The starting design is a 126-residue nanobody against HigA, an addiction module antidote protein from Corynebacterium. Every structure and outcome below is computed, and none comes from a binding measurement.

Target, possibly a single domain: MPAADHPVPRHPGRILLEDYLIPMRLSQYDAAKRLYAPESTVNGMVAGTEKLTWSLAKRMSAVFGKTPKFWMESQRAWDKWQLEQSGDLPAV

Starting nanobody: QVQLQESGGGLVQAGGSLTLSCAVSGLTSSIDSVGWFRQAPGKEREFVAAIIFIIDLTYYTDSVKGRFTISRDNAKNTVFLQMNSLKPEDTAVYYCAARSEDPDGPFWYPDGYDYWGQGTQVTVSS

Predicted complex (target, then binder):
């Protein structure tokens, strides 16, 4: 079951894994084939180390659903949360 | 407000070819992709092929790869399914379907498609 409504945002690769690949019993290799992407790119997305591009967001939207904006917003929320955890907010 | 009409079905002997057409009309600017599905008697509709406009890519179910080709015209109002090396197991009603720019699911799930044609029968005799 995908995690919904929790305070920590999910990397778009975690959303892909939890909401799509696991329920559909698709491997990361299967996902890469459908996305026309290297398997290493999908592995990195799932691990949270690969940054989502607009090109890949469009393919994720086309293949799995939602909008490219939904996927990109997930990346932006993850980046913001990570920045907040690192203490890189400006001093006042 | 989008309408789809299939044509080109018929009876063909095994090993033969048919080309199906899907005429798309109405508010076509809202359509992200067109898919072909087929339904044999007593079975669920199954995915055959899709063309996704925004990424300009095509997809096929494994059983038709190398035999079927999906394409569209330059005006982008007609989608074709060229079916070669037809087999009796390809016998089905073939439907074209279109889905919006905000799809509810993967392109191979029928539930993600908002608009459907009426279907065209393809019968492949042995």
């Amino acid at each position: 079951m995908p995690a919904a409504d929790h305070p920590v945002p999910r990397h778009p690769g975690r959303i892909l894994l939890e909401d799509y690949l696991i329920p559909m019993r698709l491997s990361q290799y299967d996902a890469a084939k459908r996305l026309y992407a290297p398997e290493s790119t999908v592995n990195g997305m799932v691990a949270g180390t690969e940054k989502l591009t607009w090109s890949l967001a469009k393919r994720m939207s086309a293949v799995f659903g939602k909008t490219p904006k939904f996927w990109m917003e997930s990346q932006r929320a993850w980046d913001k949360w990570q920045l907040e955890q690192s203490g890189d907010l400006p001093a006042v | 407000q989008v309408q789809l009409q299939e044509s080109g079905g018929g009876l063909v002997q095994a090993g033969g070819s048919l080309t199906l057409s899907c005429a798309v009309s109405g508010l076509t600017s809202s359509i992200d992709s067109v898919g072909w599905f087929r339904q044999a008697p007593g079975k669920e509709r199954e995915f055959v092929a899709a063309i996704i406009f925004i990424i300009d890519l095509t997809y096929y179910t494994d059983s038709v790869k190398g035999r079927f080709t999906i394409s569209r015209d330059n005006a982008k109002n007609t989608v074709f399914l060229q079916m070669n090396s037809l087999k009796p197991e390809d016998t089905a009603v073939y439907y074209c379907a279109a889905r919006s720019e905000d799809p509810d699911g993967p392109f191979w799930y029928p539930d993600g498609y908002d608009y459907w044609g009426q279907g065209t029968q393809v019968t492949v005799s042995s």

Numbering runs sequentially along each chain, with no antibody scheme. The nanobody sits on HigA through CDR2 and CDR3. In CDR2, I52, I54 and I55 lie along the target helix carrying K58, R59 and A62, while L57 and Y59 meet target Y36, and Y59 also hydrogen bonds to the backbone of target R34. In CDR3, R99, P103 and F107 hydrogen bond to the target backbone at A62, K66 and V63, respectively. W108 rests against target L26, R34, V63 and F64, with P106 and Y109 touching target M24.

Each variant is compared with the parent sequence, meaning the best design so far.

## Variant 1

With P103->S and D104->E, predicted affinity falls. Serine keeps the backbone hydrogen bond to target K66 but gives up proline's packing on target G65, and binder D102 loses target T67. E104 gains a salt bridge to target K66, where aspartate had no steady contact, yet that apparently does not make up for the lost packing.

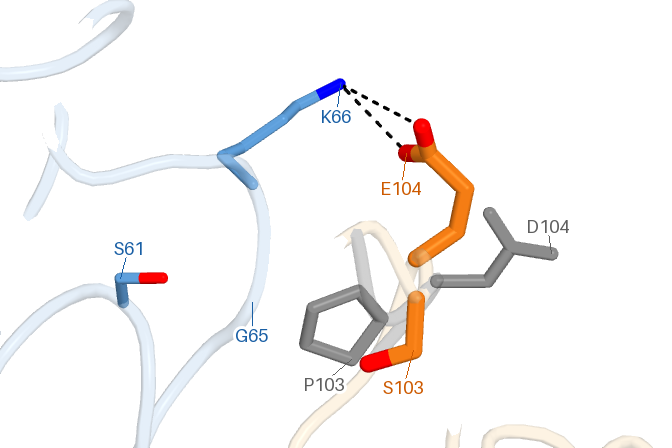
P103->S and D104->E near target S61, G65 and K66, with old side chains in gray, new ones in orange and target residues in blue. Each close-up shows one of several predicted models, with close polar atoms joined by dashes; the discussion ignores those that don't recur across predictions.

## Variant 2

I52->T and F107->Y are predicted to weaken binding greatly, and the model cannot place the nanobody reliably. In the parent, I52 packs against target A62 and F107 against target V63. Both edits bring a hydroxyl to a nonpolar contact, which can be costly without a hydrogen-bond partner, though either could be responsible.

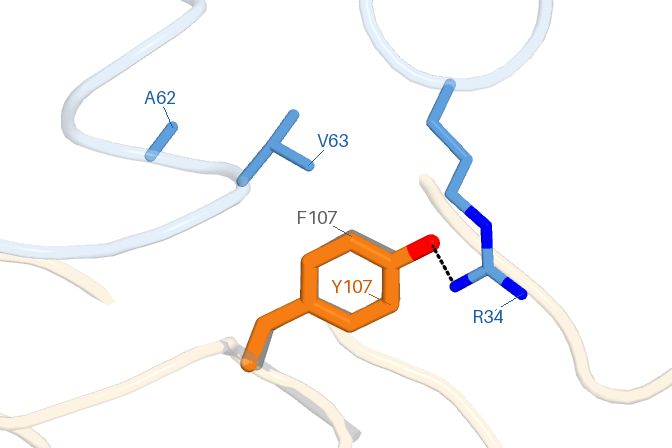
F107->Y beside target R34, A62 and V63.

## Variant 3

Carrying I52->F and Y59->V, the nanobody is far less likely to bind, by the model, and has no dependable pose. Phenylalanine may crowd target A62. Valine, meanwhile, cannot supply tyrosine's hydrogen bond to the backbone of target R34, and has much less surface to lay against target R34 and Y36.

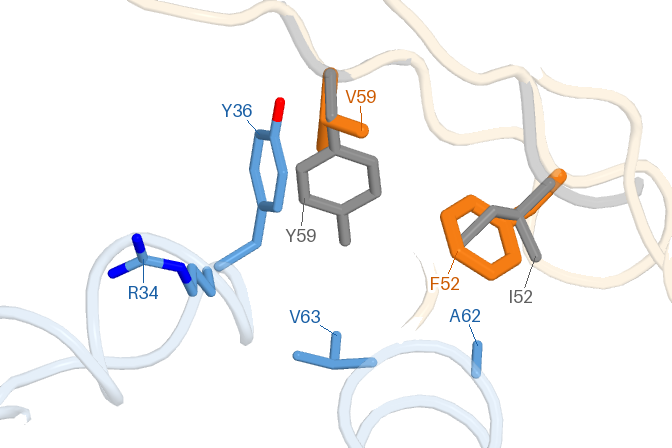
Y59->V and I52->F overlaid on the parent's pose, with target R34, Y36, A62 and V63.

## Variant 4

P103->E plus F107->I leaves predicted affinity about level, so the parent stays. The pose shifts: I107 packs on and hydrogen bonds to target A62 instead of V63, and E103 only grazes the target, losing the backbone bond to K66. Binder I55 comes off the helix, while L57, Y59 and R99 pick up target R59, V63 and S61, respectively. The gains and losses seem to cancel.

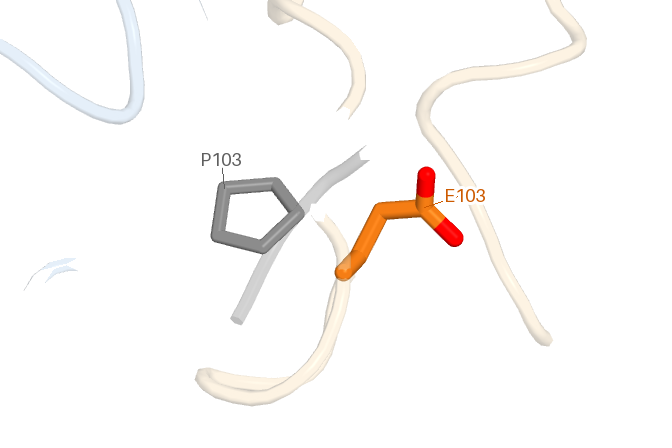
P103->E, with the parent laid onto the new pose and no target residue close enough to draw.

## Variant 5

The pair I52->Y and L57->M is expected to hurt badly. No trustworthy pose emerges, so only the old contacts offer clues. A ring again replaces the compact isoleucine against target A62, where room may be limited, and a more flexible chain replaces leucine against target Y36.

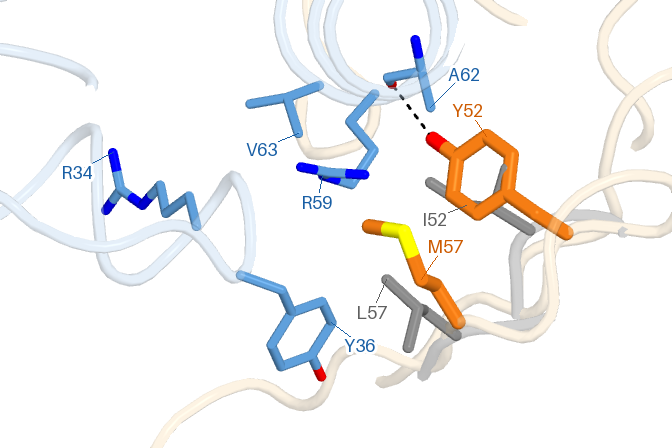
L57->M and I52->Y among target R34, Y36, R59, A62 and V63.

## Variant 6

After Y59->T and R99->S, predicted affinity falls steeply and the placement becomes uncertain. Both original side chains reach across to the target backbone, Y59 at R34 and R99 at A62. Threonine and serine can hydrogen bond too, but are probably too short to span those gaps.

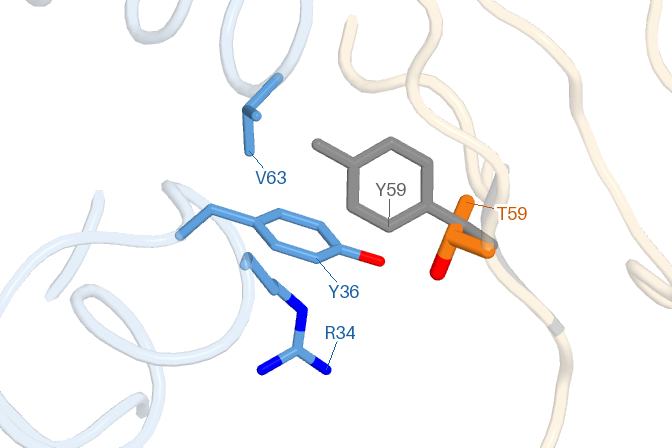
Y59->T superimposed on the parent's pose, near target R34, Y36 and V63.

## Variant 7

The variant with I52->V and Y109->I is predicted to bind worse. Valine still packs on target A62, consistent with this spot accepting a compact, nonpolar side chain. I109 loses the contact tyrosine made with target M24. That is the visible loss, though the smaller residue at 52 may also cost something.

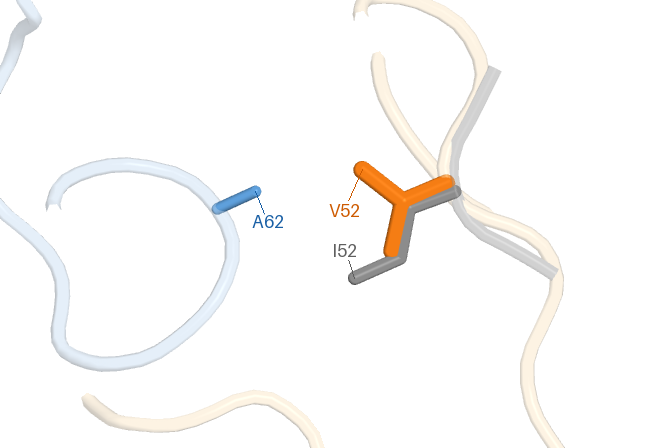
I52->V next to target A62.

## Variant 8

With I54->V and L57->A, predicted affinity rises, and this becomes the parent sequence. Alanine still packs on target Y36, so that contact does not need leucine's bulk. V54 leaves target K58 and just brushes A62, and binder I55 also lets go of K58. Smaller side chains may let CDR2 settle more comfortably, but the contacts alone do not explain the gain.

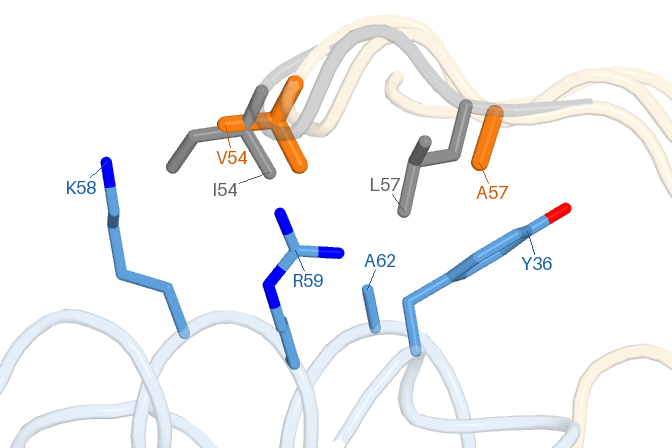
L57->A and I54->V with target Y36, K58, R59 and A62.

## Variant 9

I55->V together with T58->S is predicted to weaken binding sharply, although each edit removes only a methyl group. I55 packs on target R59 and A62, whereas valine touches K58 and R59 and misses A62. The parent's T58 hydrogen bonds through its backbone to target Y36, which S58 hardly reaches. Threonine's branch may help hold that backbone in position.

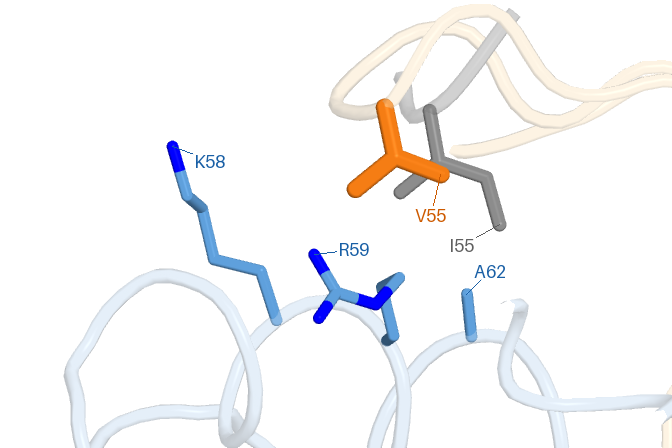
I55->V alongside target K58, R59 and A62.

## Variant 10

Combining P106->F and W108->L makes the nanobody much less likely to bind, by the model, which finds no convincing pose. In the parent, W108 spreads over target M24, L26, R34, V63 and F64, a largely hydrophobic patch that leucine is probably too small to cover. Phenylalanine also removes proline's backbone constraint and adds bulk beside target M24 and F64.

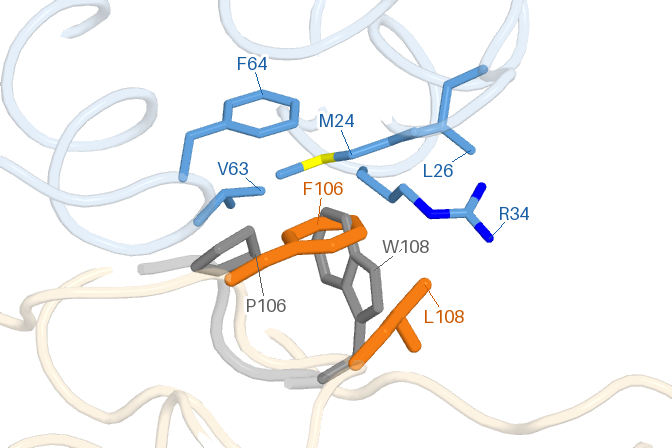
P106->F and W108->L against target M24, L26, R34, V63 and F64.

## Variant 11

S33->A and P103->S are predicted to strengthen binding, and both are carried forward. Position 33 has no steady target contact before or after. S103 keeps the backbone bond to target K66, and binder D104 now packs on K66, forms a salt bridge with it and hydrogen bonds to target Y20. Binder D102 loses target T67, and P106 loses target F64.

Removing proline may free the loop to present D104. Variant 1 also had serine here, but with glutamate at 104 and a different parent, so serine alone cannot be credited.

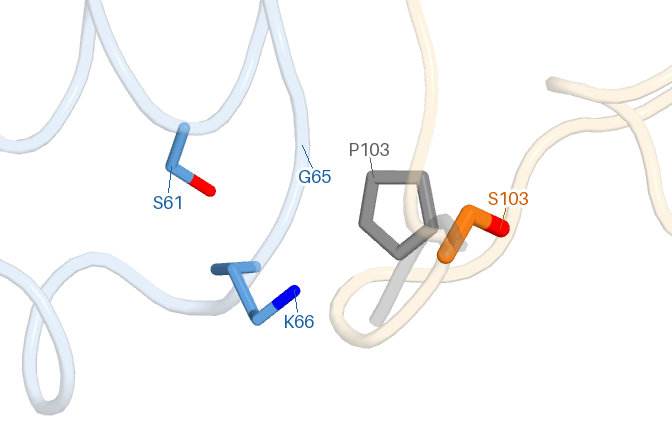
P103->S near target S61, G65 and K66.

## Variant 12

Predicted affinity is essentially unchanged by R99->K and S103->G, and neither is kept. Lysine only skims target A62, where arginine bonded to the backbone of S61 and A62, and G103 has no steady contact. Binder D104 trades its bond to target Y20 for one to the K66 backbone, and binder G105 loses its backbone bond to target F64. It is unclear why these losses cost so little.

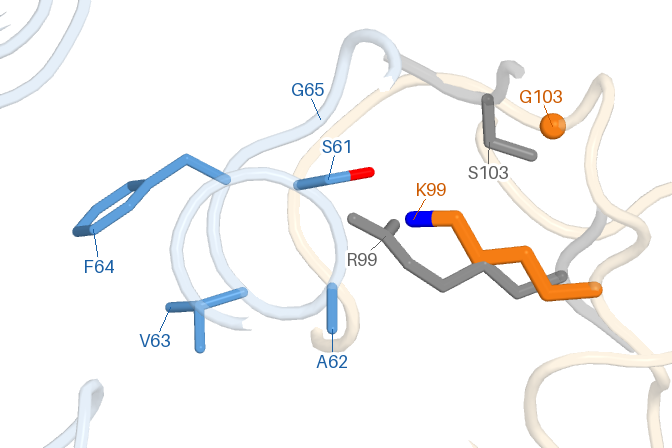
R99->K and S103->G beside target S61, A62, V63, F64 and G65.

## Variant 13

With F107->Y and Y109->L, the nanobody is predicted to bind far worse. The pose shifts, and Y107 bonds to the backbone of target A62 instead of V63, packing on both. Binder I55 and R99 lose target A62, D104 takes over the K66 backbone bond from S103, and L109 loses a faint contact with target M24. As in variant 2, the added hydroxyl may fit poorly, but it is not tested alone.

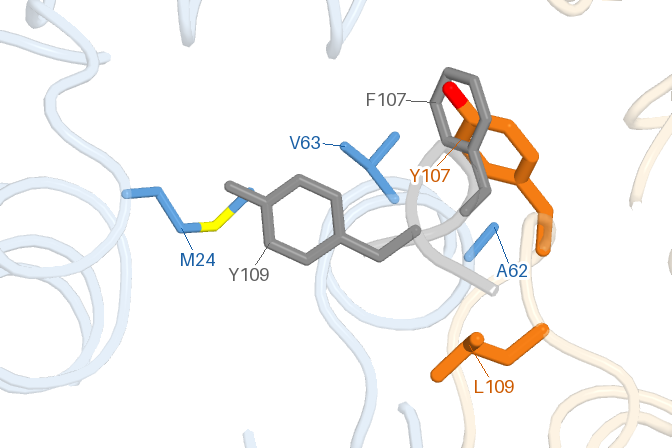
F107->Y and Y109->L with target M24, A62 and V63.

## Variant 14

Y59->F paired with P106->G is expected to hurt severely, and no reliable pose remains. Phenylalanine keeps the ring but lacks the hydroxyl that bonds to the backbone of target R34. Glycine removes proline's packing on target M24 and probably loosens CDR3. Either change could account for the drop.

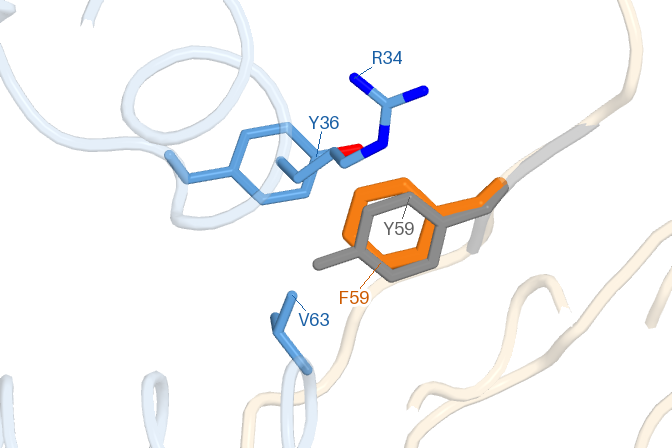
Y59->F laid onto the parent's pose, near target R34, Y36 and V63.

## Variant 15

S103->D and Y109->L send predicted affinity down a long way, leaving the pose unresolved. The parent's S103 meets target K66 through its backbone, and Y109 only grazes target M24, so these contacts explain little. Another acid between binder D102 and D104 might strain the loop, or tyrosine might support its shape.

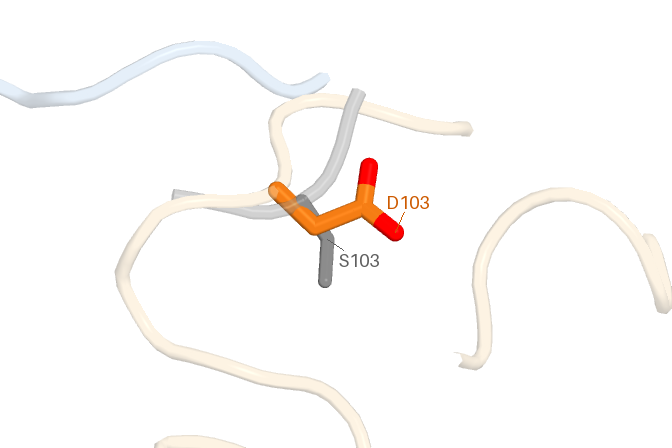
S103->D overlaid on the parent's pose, with no target residue close enough to draw.

## Variant 16

For P106->K with Y109->L, the model makes binding far less likely and settles on no clear pose. Lysine puts a flexible, charged chain where proline rests on the hydrophobic target M24. Phenylalanine, glycine and lysine at 106 have each accompanied a steep drop, suggesting that proline's shape matters, though each came with another edit.

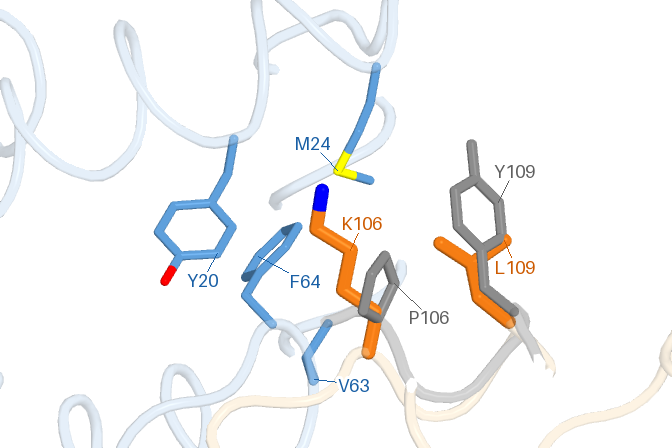
P106->K and Y109->L placed on the parent's pose, with target Y20, M24, V63 and F64.

## Variant 17

R99->G and D104->E are predicted to weaken binding substantially. Neither new residue holds a steady contact, so the bonds from position 99 to the target backbone and from 104 to target Y20 and K66 disappear. Binder G105 also loses target F64. Glutamate keeps the charge, but its extra length may suit this loop poorly, even though it reached K66 in variant 1.

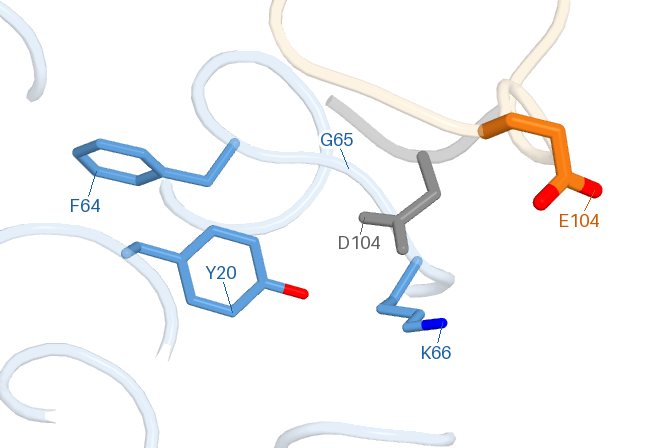
D104->E near target Y20, F64, G65 and K66.

## Variant 18

A nanobody with T58->I and Y59->M is predicted to bind much worse, and its position on the target is uncertain. Isoleucine keeps threonine's branching but drops its hydroxyl, at a residue whose backbone bonds to target Y36. Methionine offers neither tyrosine's flat ring nor its hydrogen bond to target R34.

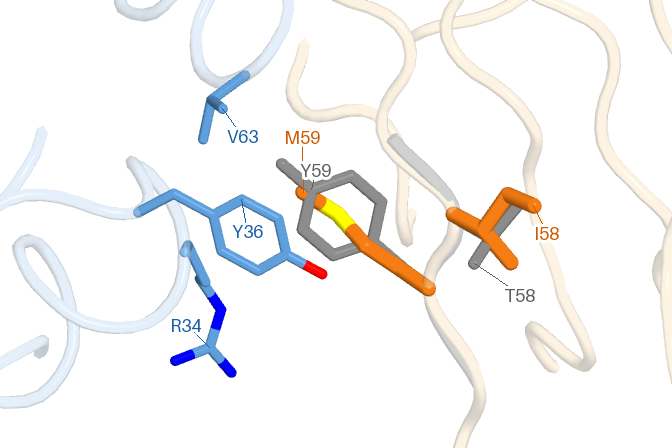
Y59->M and T58->I superimposed on the parent's pose, beside target R34, Y36 and V63.

## Variant 19

D32->N and S100->R are expected to help, and both are kept. Neither position has a steady target contact before or after, so direct contacts do not explain the gain. The pair makes the nanobody more positive, which could affect loop conformation or longer-range electrostatics.

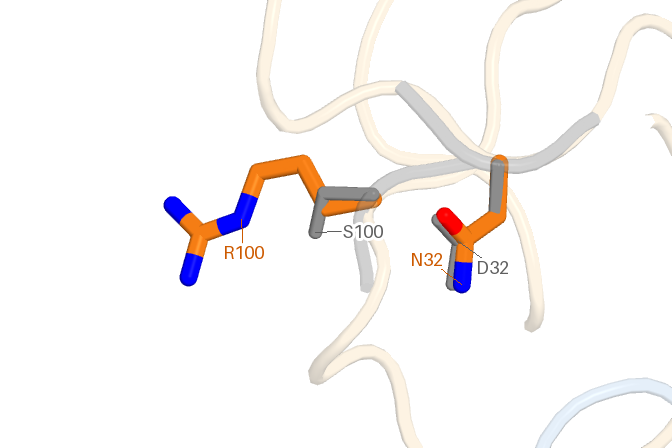
D32->N and S100->R, with no target residue close enough to draw.

## The resulting design

Variant 19 is the best overall, with a confidently modelled interface and much higher predicted affinity than the start. It carries D32->N, S33->A, I54->V, L57->A, S100->R and P103->S.

Final nanobody: QVQLQESGGGLVQAGGSLTLSCAVSGLTSSINAVGWFRQAPGKEREFVAAIIFVIDATYYTDSVKGRFTISRDNAKNTVFLQMNSLKPEDTAVYYCAARREDSDGPFWYPDGYDYWGQGTQVTVSS

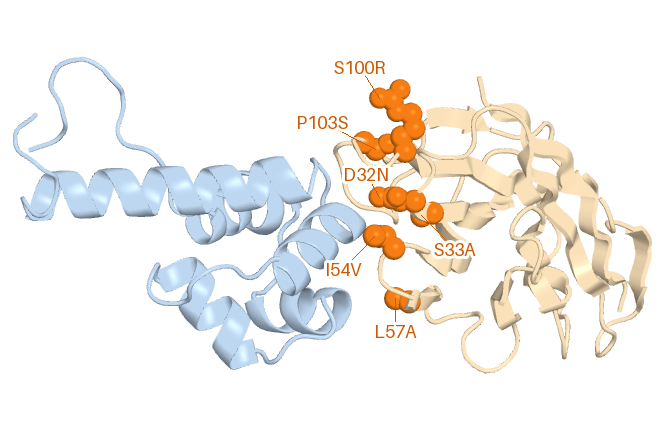
The whole final complex, with the target in pale blue, the binder in pale orange and side chains that differ from the start as orange spheres.

## What HigA wants from a binder

Every variant pairs edits, so individual preferences are inferences. In CDR2, the predictions favor isoleucine at 52 and 55 against the target helix around A62, a small residue at 57 and threonine at 58 beside target Y36, and tyrosine at 59, offering target R34 both a ring and a hydroxyl.

In CDR3, they favor P106, F107 and W108 over the hydrophobic patch around target M24, L26, V63 and F64, with Y109 retained nearby. Serine at 103 and aspartate at 104 suit the polar edge at target K66 and Y20. Position 99 appears to want a long, basic side chain, and S103, G105 and F107 pair their backbones with the target's.

The predictions argue against rings or a polar residue at 52, replacing Y59 or P106, shrinking W108, tyrosine at 107, glutamate at 104 and short side chains at 99. The predicted gains come from trimming the edge of CDR2, replacing P103 and editing positions off the interface, all with the hydrophobic core contacts largely preserved.